Scientist: The target is ribonuclease VapC, from the Terrabacteria group: MKGLLDTSVFVAREQERPLGALPEDNAVSVITVGELRLGVLMSDDPDDRARRLATVTDVEREFEVIPIDERVVREFARLVAAARRAGRRPATTDALIAATAAAHGLTIYTQNAGFRLFASIDVVIV

The starting antibody Fv is: VH: DVKLVESGGGLVKLGGSLKLSCAASGFTVSTYYVSWVRQTPEKRLELVAVILEDSNETYYPDTVKGRFTISRDNAQNTLYLQMSSLKSEDTALYYCAREDVEYSDIMAYWGQGTTLTVSS VL: DVVMTQTPLSLPVSLGDQASISCRSSQSLRISYFNNNLHWYLQKPGQSPKLLIYKASHRFSGVPDRFSGSGSGTDFTLKISRVEAEDLGVYFCSQDLNTPVTFGGGTKLEIK

Folding the sequences together gives this model.
Amino acid sequence: MKGLLDTSVFVAREQERPLGALPEDNAVSVITVGELRLGVLMSDDPDDRARRLATVTDVEREFEVIPIDERVVREFARLVAAARRAGRRPATTDALIAATAAAHGLTIYTQNAGFRLFASIDVVIV
Amino acid sequence: DVKLVESGGGLVKLGGSLKLSCAASGFTVSTYYVSWVRQTPEKRLELVAVILEDSNETYYPDTVKGRFTISRDNAQNTLYLQMSSLKSEDTALYYCAREDVEYSDIMAYWGQGTTLTVSS
Amino acid sequence: DVVMTQTPLSLPVSLGDQASISCRSSQSLRISYFNNNLHWYLQKPGQSPKLLIYKASHRFSGVPDRFSGSGSGTDFTLKISRVEAEDLGVYFCSQDLNTPVTFGGGTKLEIK
């Protein structure tokens, strides 16, 4: 019932792309907060920067931000090892988000279909 | 080496049926997204079916939904496209394609294609 | 469905010229602040499509560095810095952000 929203959900809202239904109770990874803040720092357009800053500010206020701890790191190693044995090379940031979901028993809600590469993770494309 | 070989194309009358096959080697079909993509006589590329890894979930665009069925035989490592109620606009070269090992649905591996012609 | 619009439809060139092909999408393809779900394919005569550029700007394995991709959001460009005979064929852009995957109408690169 509790969802882990990844960065693509918030980018979709900023880009005015349609989003599917999200659960009522949601969290975000600290990695997602980091990606949102990197987007603020890398923006050269003042309007984009202001929009991105508003997004990350709202995310940090409204959602539980789940840190990377030892349990998450153990799941990261497991998920990346399984993906590599299957011949896949997942992005590290996506793998850390997936590991956060695995460690906390959360379902990932995302527009990024690449999360389906991770075994034993529940993923809903929105 | 990843290889995809399509077969089963031919000439079919309007309203007819035909089943295409895609023999895969160098990978296991159940662990990747695999798709059927057609190229019309005007050279336009259109997705016609996708089967997702493990879950057997499928997707079809509205132009073929209800008429085409994608399936796979994991023991034979083969993908199928069952087509029925064929229309003239279904005339095309049909490719089987597989996603790359990256985290997105990039169609990096394509077969040579098999031709379907629908005659009146 | 996301509509992909390519221009030009035909691009006659001399060998050694620079070539530039545009692709525009009906929706933003930006999945993250740094990644766009836009890809480029080359279909040489008599062959199946081959992947050239993925995620707007990354060359696929074995693709020469004279090919480069750029753009973000809804507007994307493929450039060939010095056209060679082996580059002739039809170029397609595609998006895989929204289901179904959709393709541009193609740009034929041919010798004038």

Colleague: However plausible they seem, the structures and binding effects here are all predictions, not measurements.

Scientist: Numbering sequentially along each chain, I wonder whether light I31Y + light S32N makes a weaker binder.

Colleague: Yes, it is predicted to be weaker, so the starting design remains the incumbent. Light Ile31 rests against target Ser8, Gln111 and Asn112, while light Ser32 only grazes target Val11. Tyrosine may be too bulky for the isoleucine's place, but the variant has no reliable pose to confirm that.

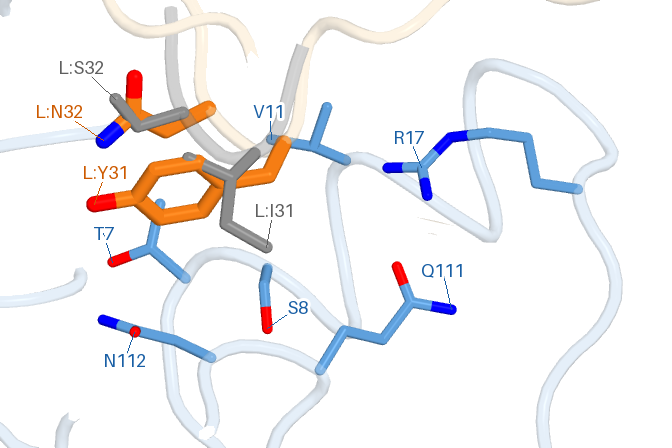
Light I31Y + light S32N, old side chains in gray and new in orange, with target Ser8, Val11, Gln111 and Asn112 in blue. Dashes in these pictures mark polar contacts in a single prediction; the text follows the consensus of the predictions, so the two can differ.

Scientist: Does heavy Y33K + light Y33F make it stickier?

Colleague: No, less sticky in the prediction. Heavy Tyr33 has no stable contact, whereas light Tyr33 lies against target Val11, Glu14, Leu36, Gly39 and Arg52 and hydrogen-bonds to Glu14. Losing its hydroxyl could explain the decline, though the new pose is uncertain and the heavy swap may contribute.

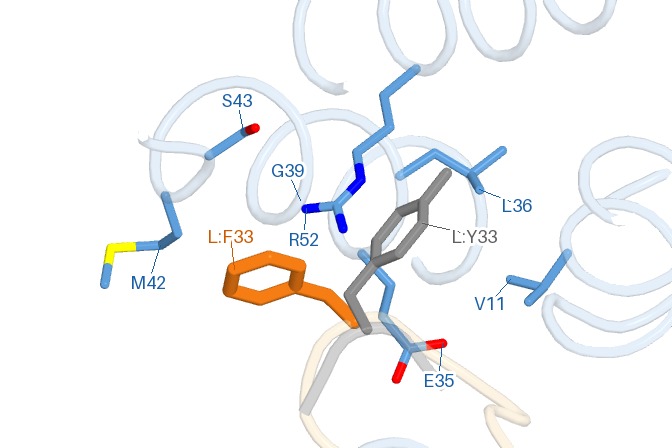
Light Y33F with target Val11, Leu36, Gly39 and Arg52.

Scientist: Is heavy Y32T + heavy E53P + light S28I affinity-enhancing, affinity-reducing or neutral?

Colleague: Affinity-reducing, as modelled. In the incumbent, heavy Tyr32 hydrogen-bonds to the target's Ala86 backbone and light Ser28 to target Gln15, while heavy Glu53 brushes target Arg116 and Leu117. Both bonds may be lost, and proline could distort its loop, but no dependable structure emerges.

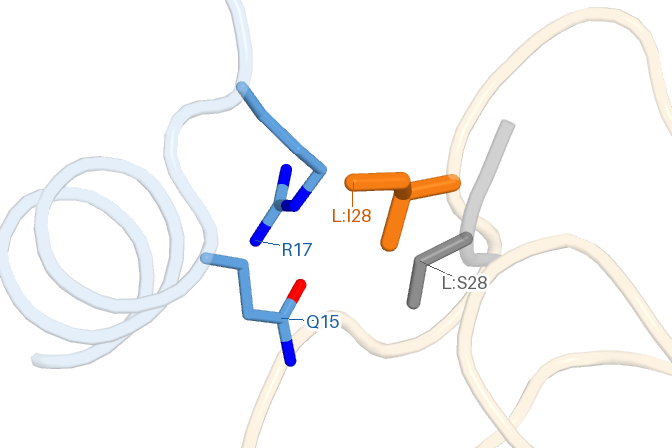
Light S28I beside target Gln15 and Arg17.

Scientist: Would you keep or drop heavy Y103R + light F34S?

Colleague: Either way; predicted binding hardly shifts, and the incumbent stays. Light Phe34 covers target Leu38, Gly39 and Met42, which serine no longer engages, and neither residue at heavy 103 makes steady contact. The heavy chain also loses contacts with target Ala86 and Gly87. A new backbone hydrogen bond from light Ser28 to target Arg17 may partly compensate.

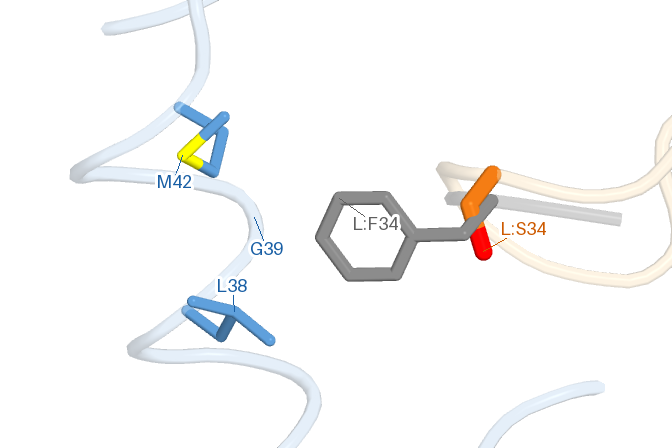
Light F34S with target Leu38, Gly39 and Met42.

Scientist: Tell me what heavy Y103G + light I31L does to affinity.

Colleague: It raises predicted affinity greatly, making this the incumbent. Light Leu31 keeps the isoleucine's partners, and heavy Gly103 now skims the target. Heavy Glu57 gains a salt bridge to target Arg116, and heavy Val101 gains a backbone hydrogen bond to target Arg88 and packing against Arg89, although the contacts with target Ala86 and Gly87 go. Removing a bulky ring may let the heavy chain settle closer, but neither swap is tested alone.

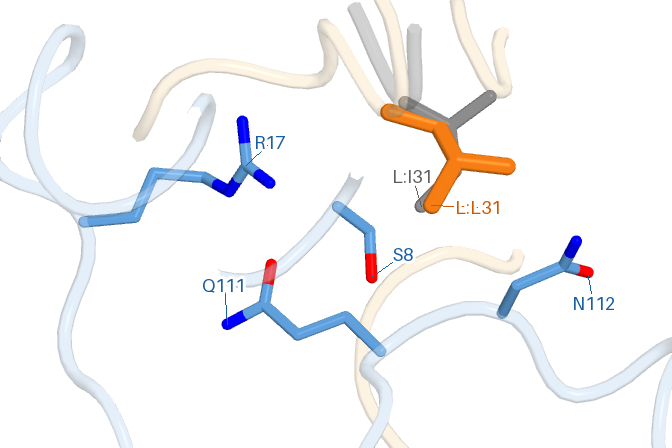
Light I31L with target Ser8, Arg17, Gln111 and Asn112.

Scientist: In which direction does heavy T31N + heavy E57R + light R30M push binding?

Colleague: Sharply upward in the prediction, and all three carry forward. Light Met30 preserves the arginine's contacts with target Val11, Gln15 and Arg17 without placing a positive charge near target Arg52, which plausibly helps. Heavy Asn31 retains the backbone hydrogen bond to target Arg88. Heavy Arg57, however, trades the salt bridge with target Arg116 for a like-charge pairing, so charge explains the result only in part.

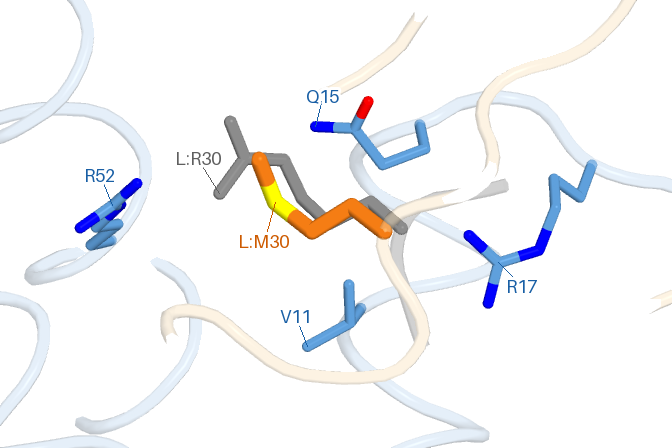
Light R30M with target Val11, Gln15, Arg17 and Arg52.

Scientist: Might light N37M + light D96A make it a weaker binder?

Colleague: Not weaker; it is predicted to be stronger, in fact, and becomes the incumbent. Neither position holds a target contact before or after. Heavy Tyr32 gains a hydrogen bond to the target's Gly87 backbone, but the contacts don't reveal how these swaps would help.

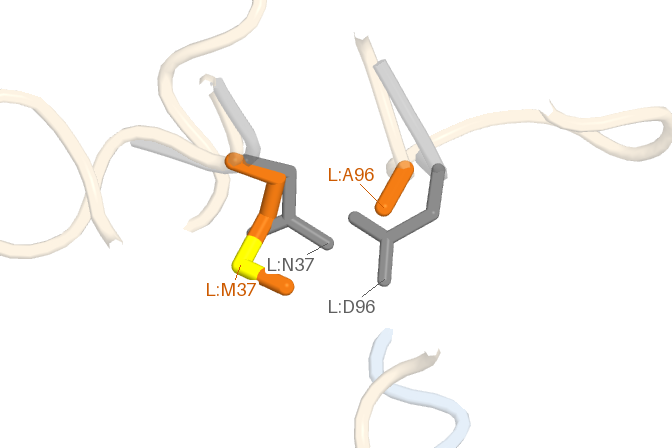
Light N37M + light D96A, with no target residue near enough to draw.

Scientist: Is it any stickier with heavy S104H + light L31Y?

Colleague: No, it is computed to be less sticky. Heavy His104 presses against target Gly114, which serine only grazes, but light Tyr31 loses the leucine's contact with target Gln111 while keeping Ser8 and Asn112. This second setback involving tyrosine there suggests that a smaller aliphatic side chain fits better.

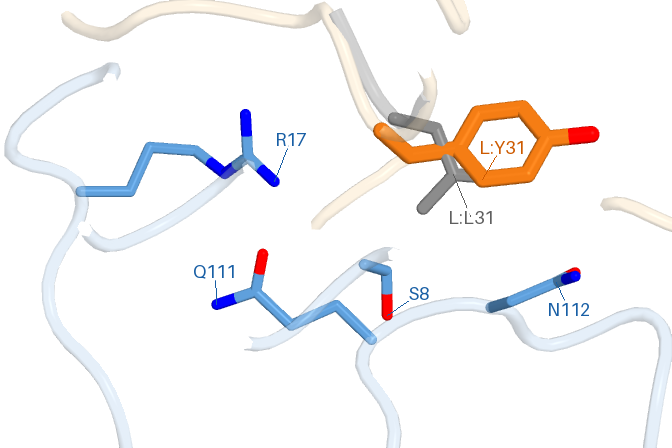
Light L31Y with target Ser8, Gln111 and Asn112.

Scientist: How would you classify heavy L52N + light S28P + light S32N?

Colleague: As affinity-reducing, by prediction. Light Pro28 still touches target Gln15 but lacks the serine's hydrogen bond. Heavy 52 stays in faint contact with target Arg116. Light Asn32 reaches target Thr7 and heavy Tyr33 bonds to target Arg116, so the lost bond or a stiffer loop may outweigh those gains.

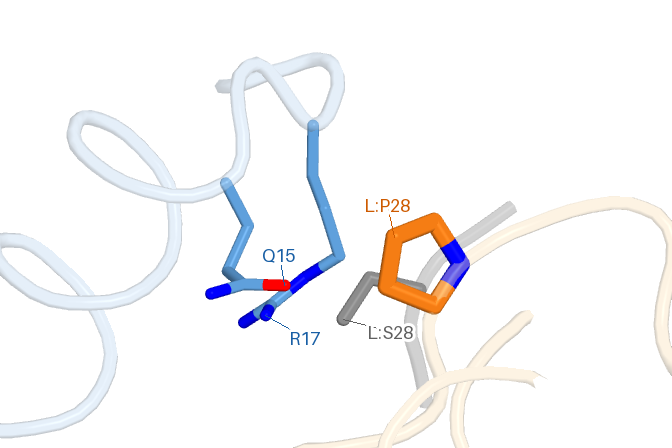
Light S28P beside target Gln15 and Arg17.

Scientist: Keep or drop heavy Y32F + heavy V101G?

Colleague: Either way; modelled binding is about level, so the incumbent stands. Heavy Phe32 replaces the hydrogen bond to target Gly87 with packing and still leans on target Arg88. Heavy Gly101 keeps the bond to target Arg89, which runs backbone to backbone and so probably needs no side chain.

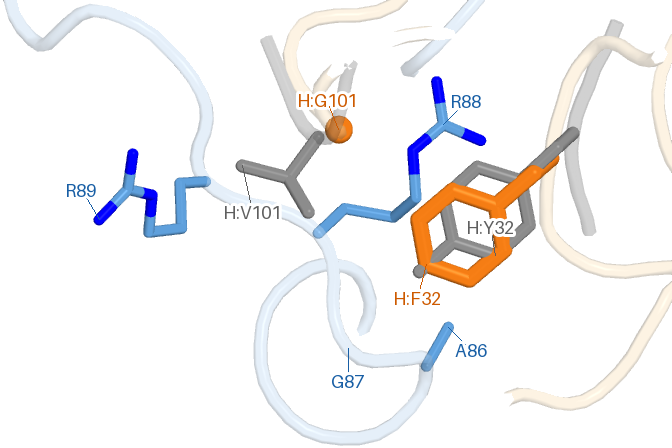
Heavy Y32F + heavy V101G with target Ala86, Gly87, Arg88 and Arg89.

Scientist: What does light L31Q + light Y33E do to affinity?

Colleague: It lowers predicted affinity steeply. Light Glu33 forms a salt bridge with target Arg52 but gives up the ring's contacts with Val11, Glu14 and Leu36. Light Gln31 hydrogen-bonds to target Asn112 but leaves Ser8 and Gln111. New polar bonds seem a poor substitute for broad packing here.

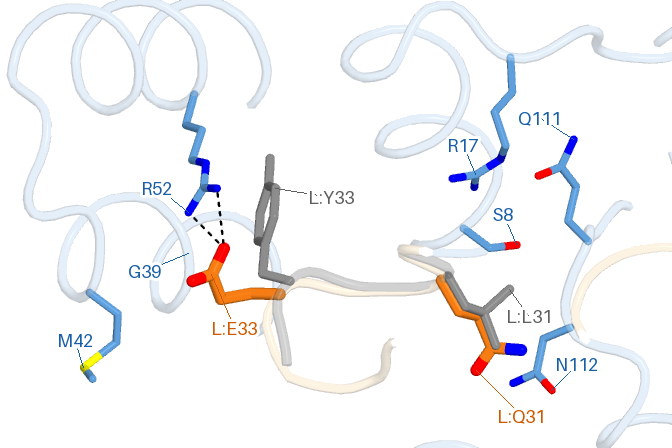
Light L31Q + light Y33E with target Ser8, Gly39, Arg52, Gln111 and Asn112.

Scientist: Which way does light L31G + light F34Y push binding?

Colleague: Far downward, as computed. Light Gly31 loses the leucine's packing and merely brushes target Val11. The loop appears to rearrange: light Tyr34 takes over target Val11 and Glu14 from light Tyr33, which now bonds to target Glu35. The new hydrogen bonds apparently cannot make up for the missing leucine and displaced ring.

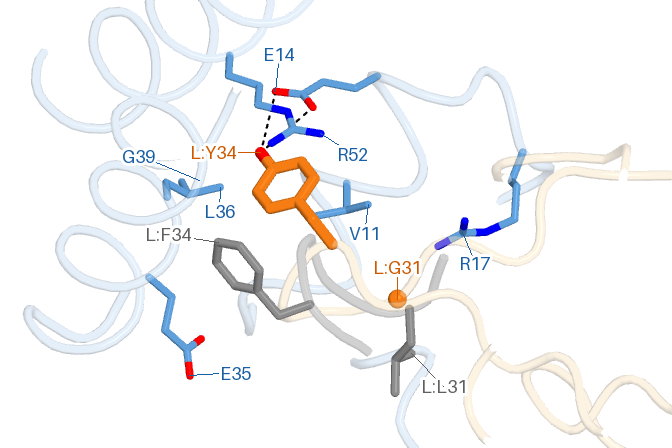
Light L31G + light F34Y with target Val11, Glu14, Glu35, Gly39 and Arg52.

Scientist: Could you tell me whether light S28T + light Y33R + light F34P weakens the binder?

Colleague: Yes, it is expected to be far weaker. Both aromatic rings facing the target helices disappear, and the serine bonded to target Gln15 changes too. Light Arg33 might also repel target Arg52, but without a trustworthy pose that remains inference.

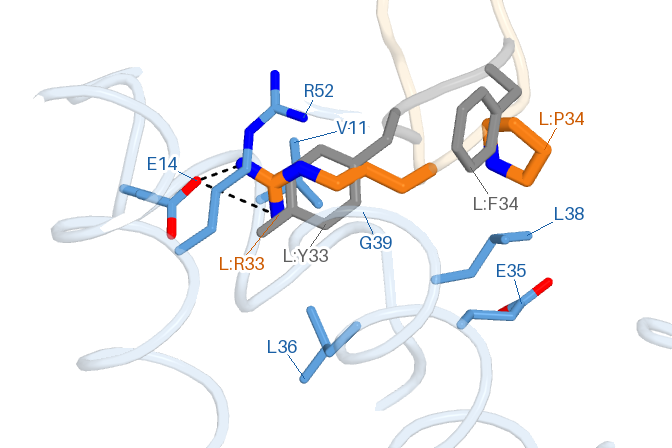
Light Y33R + light F34P with target Val11, Glu14, Leu38, Gly39 and Arg52.

Scientist: Does heavy E53Q + light L31I + light S32I make it stickier?

Colleague: No, about equally sticky in the prediction, so the incumbent holds. Light Ile31 keeps only target Asn112, but light Ile32 picks up target Thr7 and Ser8. Heavy Gln53 turns a glancing contact with target Arg116 into a hydrogen bond to its backbone. Gains and losses may simply cancel.

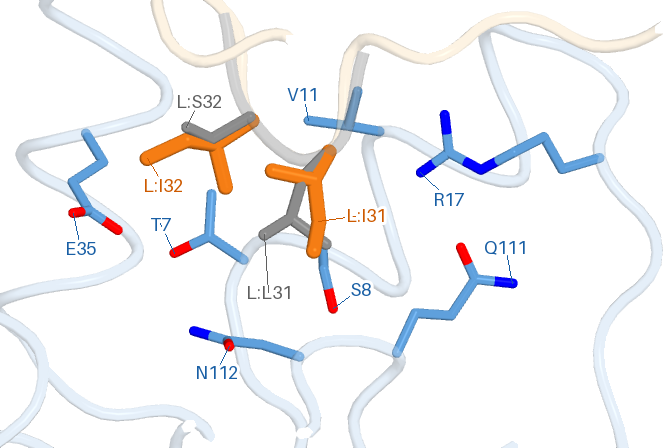
Light L31I + light S32I with target Thr7, Ser8, Gln111 and Asn112.

Scientist: Classify heavy Y32F + heavy S55K + heavy E99D: enhancing, reducing or neutral?

Colleague: Affinity-enhancing, as predicted, and it becomes the incumbent. Heavy Phe32 again exchanges its hydrogen bond for packing, lying against target Gly87 and Arg88. Heavy Asp99 loses the glutamate's salt bridge to target Arg88 and just reaches Leu117, while heavy 55 still has no lasting contact. Heavy Val101 adds packing against target Arg89, but so it does in several losing designs, and the contacts don't clearly explain the gain.

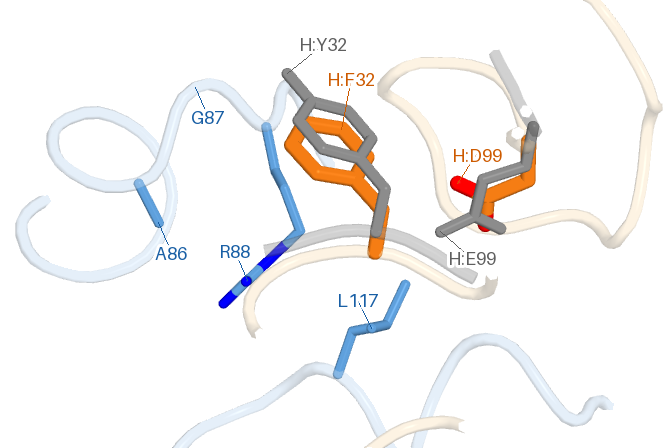
Heavy Y32F + heavy E99D with target Ala86, Gly87, Arg88 and Leu117.

Scientist: Which design is best overall?

Colleague: That one, with a confidently modelled interface and predicted binding far better than the start. It carries heavy T31N + Y32F + S55K + E57R + E99D + Y103G and light R30M + I31L + N37M + D96A.

Its sequence is: VH: DVKLVESGGGLVKLGGSLKLSCAASGFTVSNFYVSWVRQTPEKRLELVAVILEDKNRTYYPDTVKGRFTISRDNAQNTLYLQMSSLKSEDTALYYCARDDVEGSDIMAYWGQGTTLTVSS VL: DVVMTQTPLSLPVSLGDQASISCRSSQSLMLSYFNNMLHWYLQKPGQSPKLLIYKASHRFSGVPDRFSGSGSGTDFTLKISRVEAEDLGVYFCSQALNTPVTFGGGTKLEIK

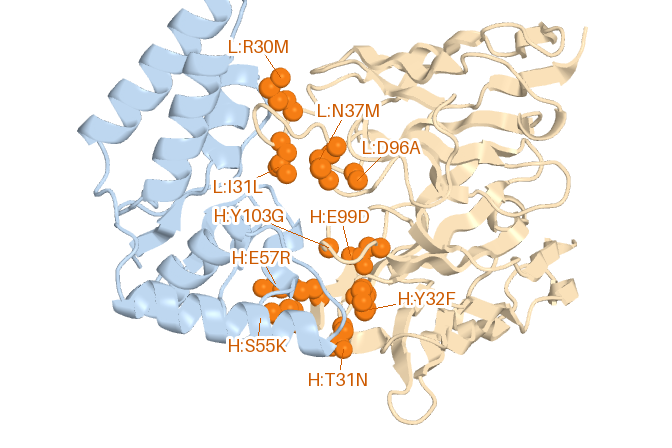
The final complex, with the target pale blue, the binder pale orange and side chains that differ from the start as orange spheres.

Scientist: So what does this target want from a binder?

Colleague: The swaps all come in groups, so individual preferences are inferred. In the first light-chain loop, the predictions favor Tyr33 against the target helices and bonded to target Glu14, with leucine or isoleucine at light 31 beside target Asn112. They also favor light Ser28 bonding to target Gln15, and an uncharged methionine at light 30. Light Phe34 covers target Leu38 and Met42 but may be replaceable, and light Leu97, never varied, rests on target Arg17.

On the heavy chain, the favored design uses the backbones of positions 31 and 101 to hold target Arg88 and Arg89, with an aromatic ring at 32 and glycine at 103. Heavy Tyr33 and Leu52 lie against target Leu117.

The predictions argue against tyrosine, glutamine or glycine at light 31, against replacing light Tyr33, especially with a charged residue, and against proline at the loop positions tried. They give no support to sacrificing packing for a salt bridge.